# Interface mutations in a minibinder against UPF0235 protein Sfum_4080

The target was Sfum_4080, a bacterial protein of the UPF0235 family. The binding site centred on its C-terminal helix and the adjoining loop surface.

Target sequence: MGLMKSGSFLRAGEGGTLLDVYLQPRASKNEWAGMHQGCLKIRLTAPPVEGEANKECVKFLAGAFGVSRSDVEIIRGHKSRRKTILIRNSTPEILRAVLLETGVL

Starting 79-residue minibinder: MTPQERRDRRRAEAYLELVEAFAREFAETRNPHIRAAIIHLLEIRLRYAERSPDPDLQRLALRIREVLRRLAEILRAEQ

In silico complex, binder last:
């Protein structure tokens, strides 16, 4: 399976990499949870309140990919569980490799 | 073959595809964070692959060593 194949959830974007995620709030811990409808699923402990879940999503992604929180921006879906995230200082290949190392993929 | 060995083989195949892309990205970017991430990821995978007797992992290790040498030459040429 090639990491270079155009996947809908992980692709080049302006200034970095675009990542499509689906958030599941009120989980027992923050963790990757496979795929949901073409998005990378993330369980978060935050309540399903827009500001809280969004903050925790940014924090989780920054930690997972080793970038600062200022490098992680929600581009679309601020009020939706389905979000598009821009991750600066990254490429799709780097993020795919990180996901492979963590066992998500 | 154990379940872990089967997963490692699939990961090795995925990493073979990444190796050429990483070399290209390294040569094209001016972003030091991306360059450092590429080297770090390659070095981690090399250390893992070179310790395995699996022929696919040994092939991956050889490919990564070749790429790391190329990246070093790119850095030297830019000095």
């Amino acid at each position: 399976m090639g990491l270079m194949k155009s996947g809908s959830f992980l692709r080049a974007g302006e200034g970095g990499t675009l990542l499509d995620v689906y958030l599941q709030p009120r989980a027992s811990k923050n963790e990757w949870a496979g795929m949901h409808q073409g998005c990378l699923k993330i369980r978060l402990t935050a309540p399903p309140v827009e500001g809280e879940a969004n903050k925790e999503c940014v924090k989780f992604l920054a930690g997972a990919f080793g970038v600062s929180r200022s490098d992680v921006e929600i581009i679309r879906g601020h009020k939706s569980r389905r979000k598009t995230i821009l991750i600066r200082n990254s490429t799709p290949e780097i993020l795919r490799a990180v996901l492979l190392e963590t066992g998500v993929l | 073959m154990t379940p872990q060995e089967r997963r490692d083989r699939r990961r090795a195949e995925a990493y073979l595809e990444l190796v050429e892309a990483f070399a290209r990205e390294f040569a094209e970017t001016r972003n030091p964070h991306i360059r450092a991430a590429i080297i770090h990821l390659l070095e981690i995978r090399l250390r893992y692959a070179e310790r395995s007797p699996d022929p696919d992992l040994q092939r991956l290790a050889l490919r990564i060593r070749e790429v790391l040498r190329r990246l070093a030459e790119i850095l030297r040429a830019e000095q």

All structures and effects described here came from computation, and none was measured experimentally.

In the starting model, binder helix 1 ran along target E93, I94, A97 and E101, while helix 2 reached from the target loop at N89–T91 to E101. Each variant was compared with its parent, the best design at that point, and its mutations were carried forward only where stated.

## Contacts along the target's C-terminal helix

Our model estimated that E25->R + L41->Y greatly diminished binding. In the parent, binder E25 on helix 1 hydrogen-bonded to target T91 near the like-charged E93, and binder L41 on helix 2 rested against target I94. Arginine might have seemed a better neighbour for an acid, but the variant had no reliable binding geometry, and the two mutations could not be judged separately.

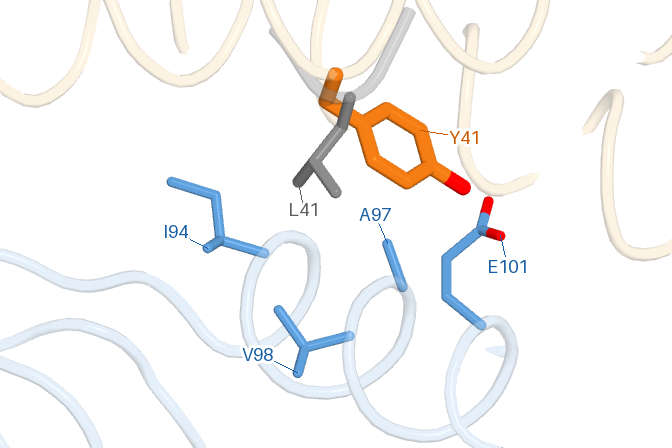
L41->Y is overlaid on the parent's pose near target I94, A97, V98 and E101, with the old side chain gray, the new one orange and target residues blue. Only one of the repeated predictions is pictured each time, with dashes for its possible hydrogen bonds; the description keeps to bonds found in a majority of the models.

After E17->R + E25->M, the binder was predicted to hold the target far more loosely than the parent did. Binder E17 on helix 1 had no stable target contact, whereas methionine removed the carboxylate that bonded to target T91. That loss was a plausible cause, although the complex was too uncertain to confirm it.

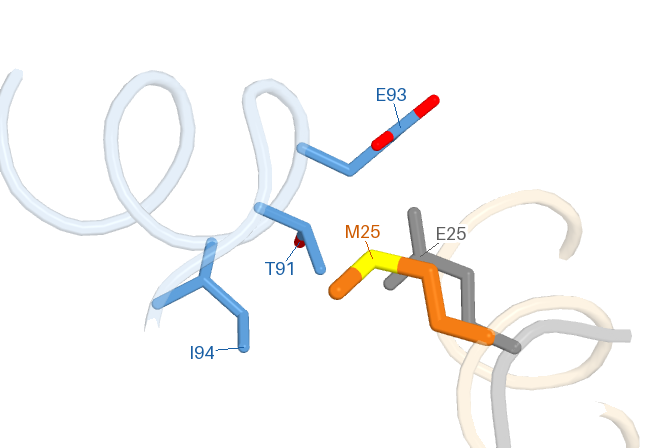
E25->M is overlaid on the parent's pose beside target T91, E93 and I94.

Put simply, Q4->A + R45->M made the binder stick much less tightly in the model. Binder Q4 on helix 1 made no lasting contact, but R45 on helix 2 formed a salt bridge with target E101. No dependable complex emerged, possibly because uncharged methionine could not replace that pairing.

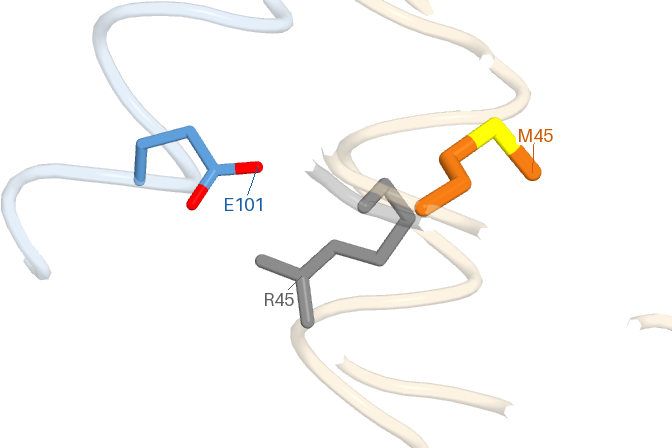
R45->M is overlaid on the parent's pose beside target E101.

For E17->Y + L18->G, the model expected binding to fall sharply. Binder L18 on helix 1 had lain against target E93 and A97. Glycine offers no side chain and tends to destabilize helices, either of which may have mattered, but the variant could not be placed reliably and an effect of the tyrosine was not excluded.

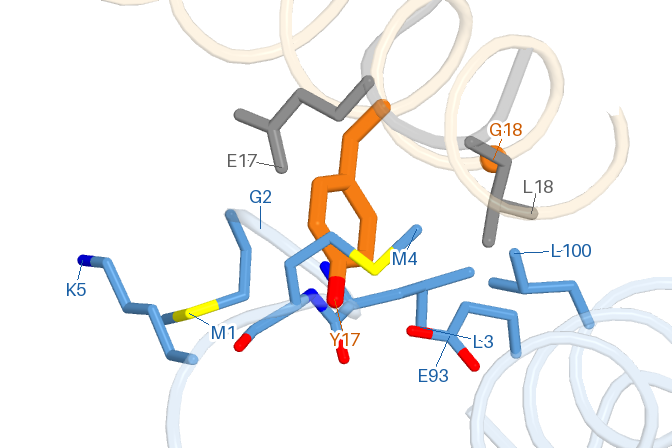
E17->Y + L18->G is overlaid on the parent's pose with target M1–K5, E93 and L100.

## Binder helix 2 and the neighbouring polar contacts

Once A37->Y + I44->Q was made, the predicted interaction was strengthened, and this variant became the parent. On helix 2, binder A37 had reached only target I94. Tyrosine extended across target V67, S90, I94 and L95 and hydrogen-bonded to the backbone of F65, while binder position 44 gave up a marginal contact with target E101.

The binder also shifted, bringing its Y15 and L18 against target E101 and drawing its F22 away from target E93 and A97. The tyrosine's reach was the likelier source of the gain, although this pair alone did not establish that.

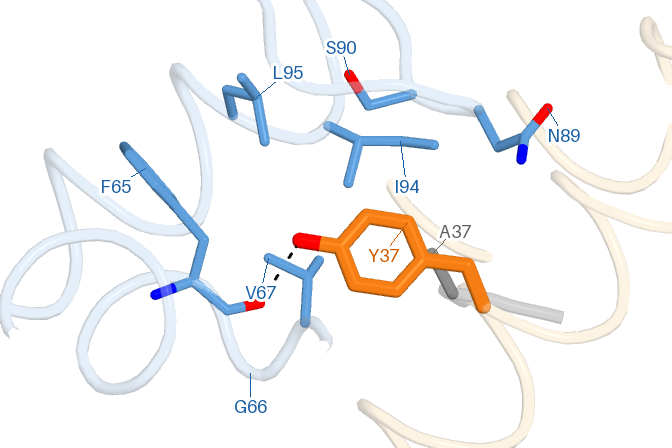
A37->Y is shown with target F65, G66, V67, N89, S90, I94 and L95, the old binder overlaid on the new pose.

The model estimated that E25->T + Y37->F severely diminished binding. The shorter binder T25 only grazed target T91, and F37, lacking a hydroxyl, lost the bond to the target F65 backbone along with contacts to S90 and L95. The binder shifted, and lost hydrogen bonding at either position could have contributed.

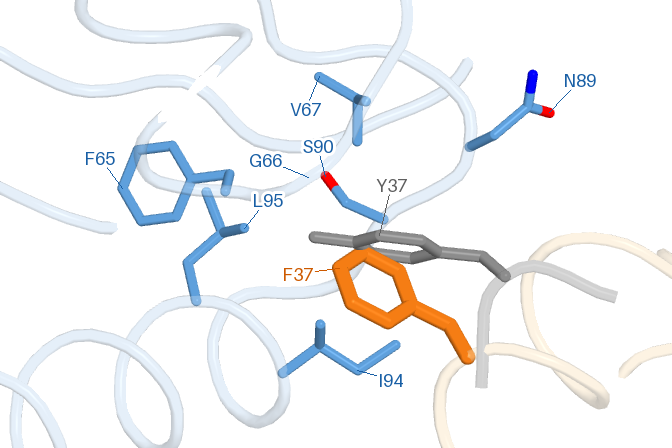
Y37->F is shown with target F65, G66, V67, N89, S90, I94 and L95.

After I34->L, the modelled binder held on far more loosely than the parent. Binder I34 on helix 2 had covered target N89, S90 and T91. Leucine lost N89, and binder E25 no longer hydrogen-bonded to target T91. Because these side chains are isomers, the result suggested that this loop required a particular shape as well as hydrophobicity.

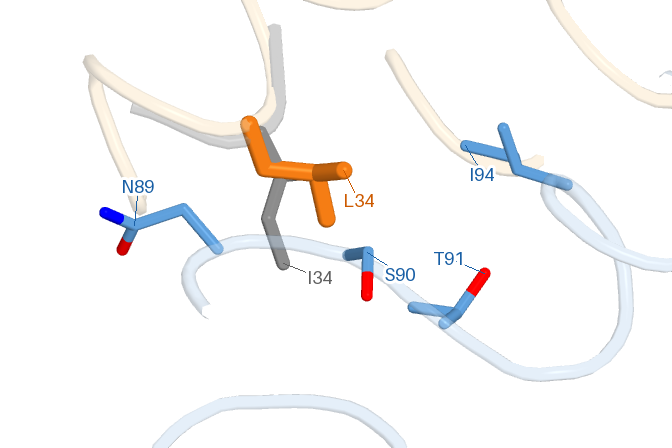
I34->L is shown with target N89, S90, T91 and I94.

In short, R45->Y was predicted to make the binder stick much less tightly. Tyrosine still lay against target E101 but could not form the salt bridge. This single mutation implied that contact with the glutamate was a poor substitute for charge pairing.

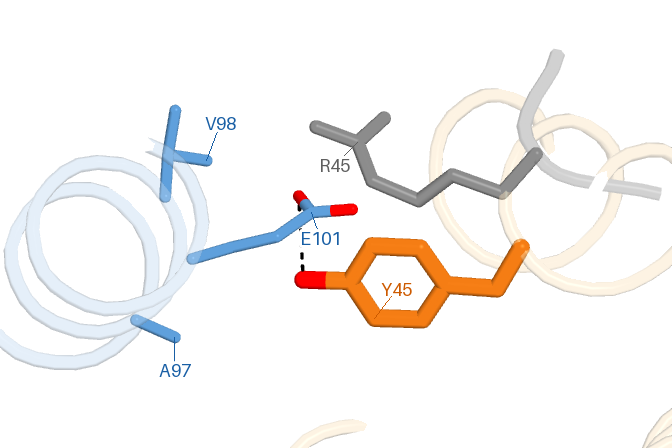
R45->Y is shown with target A97, V98 and E101.

For E25->K + R45->K, binding was expected to fall steeply. Binder K45 kept a salt bridge with target E101, while K25 touched target T91 without hydrogen-bonding to it and left E93 and I94. Removing the like-charge pairing with target E93 evidently did not compensate. The contacts pointed to binder position 25, although lysine may also have been an imperfect replacement for R45.

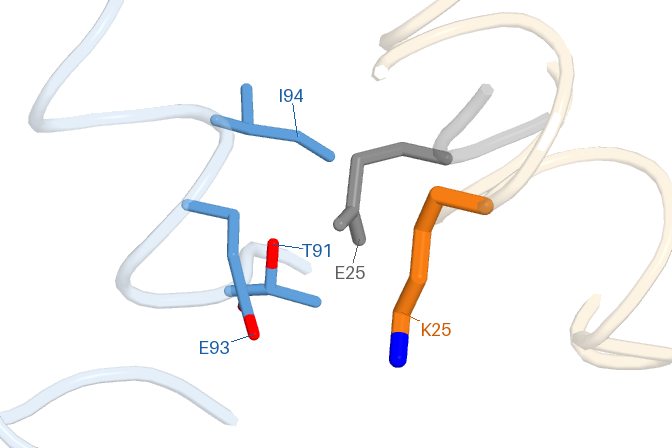
E25->K is shown with target T91, E93 and I94.

## The middle of binder helix 1

With A21->V in place, the computed interaction was strengthened, and the mutation was carried forward. Binder A21 had only brushed target A97, and valine lightly touched both E93 and A97. The slightly larger nonpolar side chain may have filled spare room between the helices, but such faint contacts did not fully explain the gain.

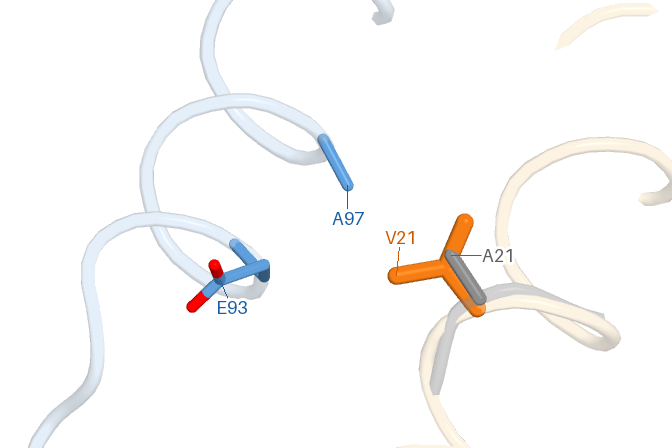
A21->V is shown with target E93 and A97.

Our model estimated that F22->V + I34->Y greatly reduced binding. Binder F22 had sat against target I94, and binder I34 against the target N89–T91 loop. Shrinking one side chain while enlarging the other probably spoiled the fit, but there was no trustworthy complex to inspect.

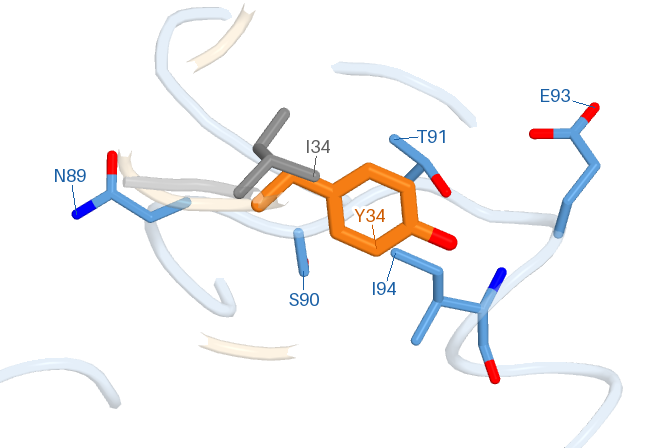
I34->Y is overlaid on the parent's pose with target N89, S90, T91, E93 and I94.

After F22->L + R45->A, the predicted hold on the target was far looser than the parent's. The pair removed both the aromatic ring beside target I94 and the charge that paired with E101, and the binding geometry became uncertain. Loss of the salt bridge might have been sufficient, so tolerance for leucine at binder position 22 remained unknown.

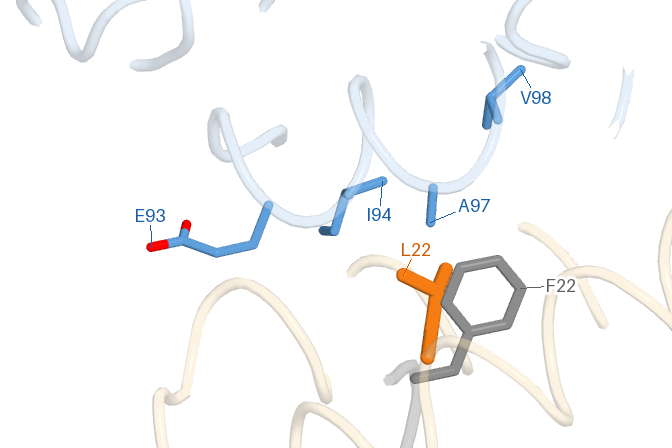
F22->L is shown with target E93, I94, A97 and V98.

## The target loops and the helix beside them

Put simply, I34->Q + Y37->W made the modelled binder stick far less tightly. Binder W37 reproduced the tyrosine's contacts, including the hydrogen bond to the target F65 backbone. Binder Q34, however, kept only target N89, and hydrogen bonds from binder E25 to target T91 and from binder H40 to the target G66 backbone disappeared. The resemblance to I34->L implicated position 34, without clearing the bulkier tryptophan.

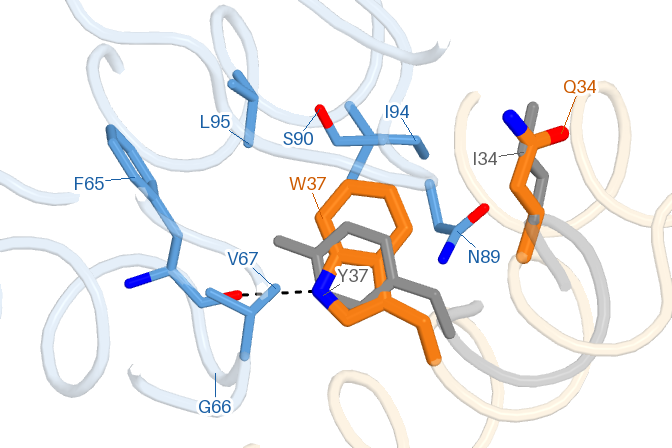
I34->Q + Y37->W is shown with target F65, G66, V67, N89, S90, I94 and L95.

For H40->F, the model expected binding to hold about level, and the parent was retained. On helix 2, binder H40 had hydrogen-bonded to the backbone of target G66, and phenylalanine leaned against that residue instead. The bond was apparently dispensable, or was offset by added packing, including binder Y37 against target F65.

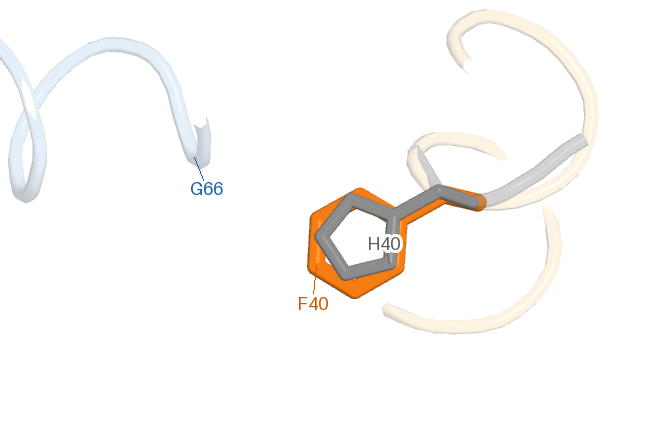
H40->F is shown with target G66.

Once Y37->A was made, the predicted interaction was severely undermined. Alanine lost the bond to the target F65 backbone and only skimmed F65, G66, V67 and N89. New contacts from binder L41 to target F65 and G66 did not make up the difference. This reversion isolated binder position 37 and supported the tyrosine as the source of the earlier gain.

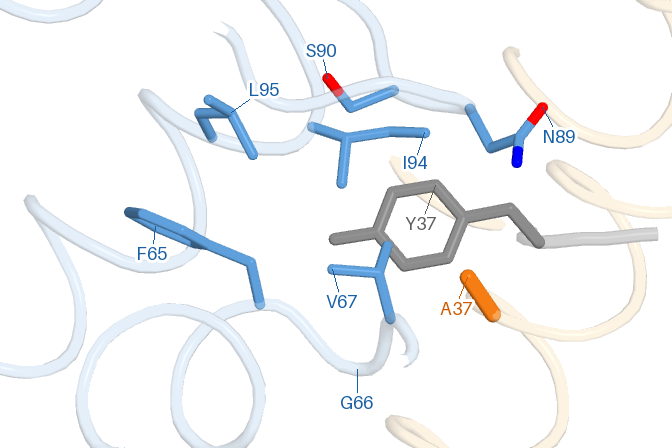
Y37->A is shown with target F65, G66, V67, N89, S90, I94 and L95.

The model estimated that V21->Y + H33->Y sharply diminished binding. Binder V21 had lain just within reach of target E93 and A97, and binder H33 on helix 2 had contacted target N89. Tyrosine may have been too large for the space that suited valine, but without a credible complex neither mutation could be singled out.

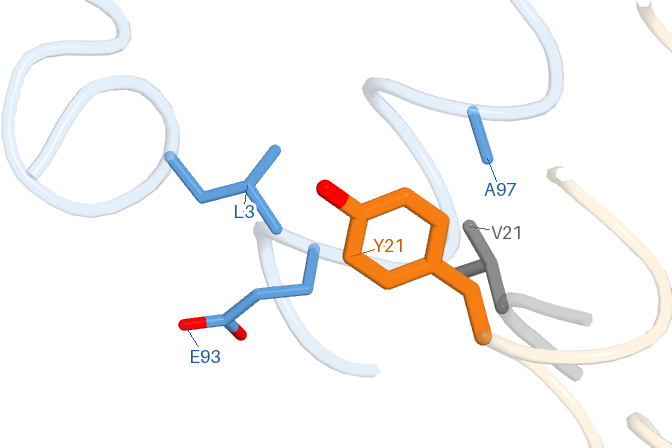
V21->Y is overlaid on the parent's pose with target L3, E93 and A97.

After L18->Q + Y37->F, the binder was predicted to hold on more loosely than the parent. Binder Q18 stayed against target A97 and formed hydrogen bonds to its backbone and to E101. Binder F37 preserved the ring's packing but could not hydrogen-bond to target F65. The new polar contacts may have partly offset that loss, or glutamine may have carried a cost of its own.

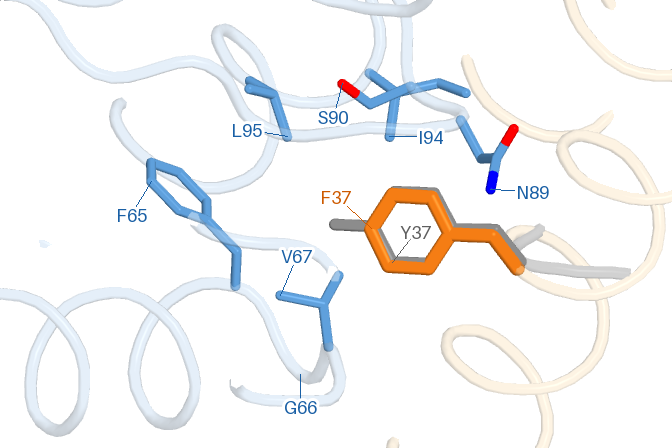
Y37->F is shown with target F65, G66, V67, N89, S90, I94 and L95.

In short, Y37->H + L60->A made the binder stick more tightly in the model, and this variant became the parent. Binder H37 kept the bond to the target F65 backbone and the contact with V67, gave up I94 and L95, and added a hydrogen bond to S90. Histidine's ring can both donate and accept hydrogen bonds, which may have suited it to bridging the loops. Binder position 60 on helix 3 had no persistent target contact before or after, although an indirect contribution remained possible.

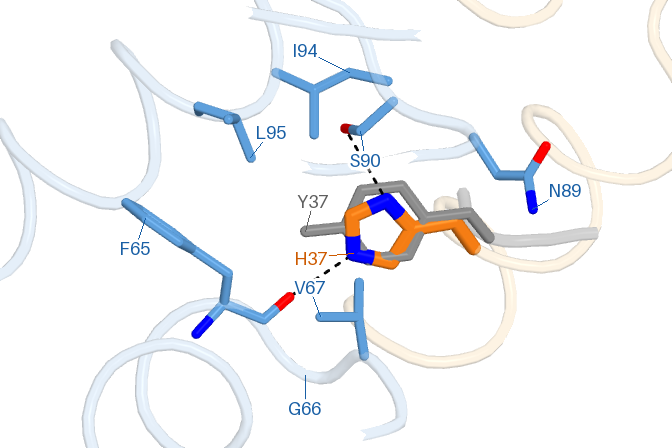
Y37->H is shown with target F65, G66, V67, N89, S90, I94 and L95.

For R45->M, the model expected binding to fall markedly. Methionine lost the salt bridge and scarcely reached target E101. The binder shifted, separating its A14 and L18 from target E101 and its V21 from target A97. Binder R11 paired with E101 instead, so the decline suggested that the location of the positive charge mattered.

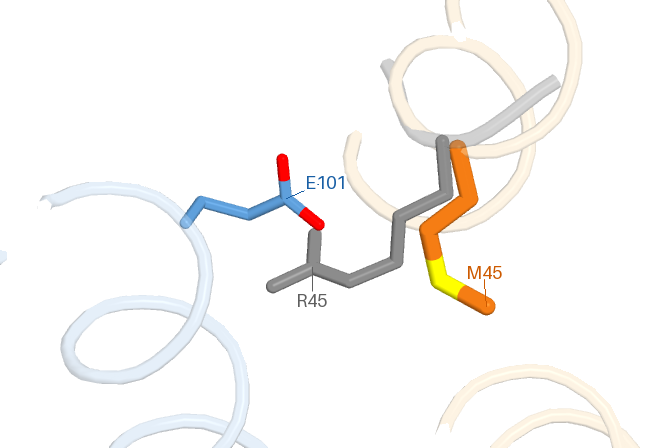
R45->M is shown with target E101, the old binder overlaid on the new pose.

## The interface as a whole

The best design was the variant produced by Y37->H + L60->A. Relative to the start it carried A21->V + A37->H + I44->Q + L60->A, and it was predicted to bind far more strongly, through a confidently modelled interface.

Final sequence: MTPQERRDRRRAEAYLELVEVFAREFAETRNPHIRAHIIHLLEQRLRYAERSPDPDLQRAALRIREVLRRLAEILRAEQ

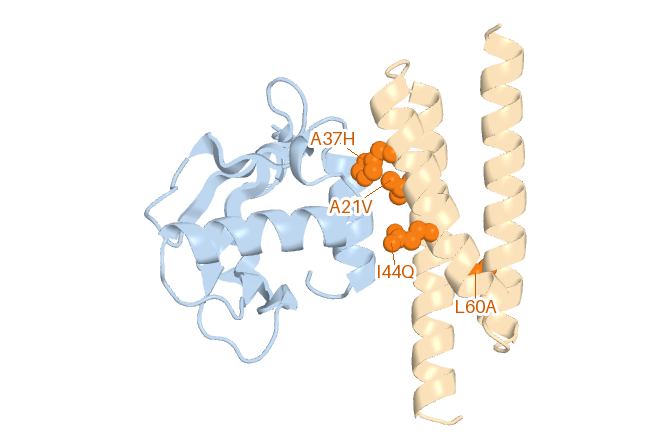
The final complex is shown with the target pale blue, the binder pale orange and side chains that differ from the start as orange spheres.

At the target loops, the predictions favored a hydrogen-bonding ring at binder position 37 that reached the target F65 backbone. Tyrosine served, and histidine, which also bonded to target S90, featured in the best design. They also favored isoleucine at binder position 34 against target N89–T91. Glutamate at binder position 25 appeared useful for its bond to target T91 despite the nearby E93, although it was never mutated alone.

Along the target helix, the predictions favored arginine at binder position 45, paired with target E101, and a modest nonpolar side chain such as valine at 21. Binder L18, F22 and I38 supplied hydrophobic cover for target A97 and I94, with their individual contributions untested, and position 40 accepted histidine or phenylalanine. The clearest changes to avoid were an uncharged residue at 45, alanine at 37 and even the conservative leucine at 34. Paired mutations also argued, less directly, against replacing E25 and against phenylalanine at 37, glycine at 18 and tyrosine at 21.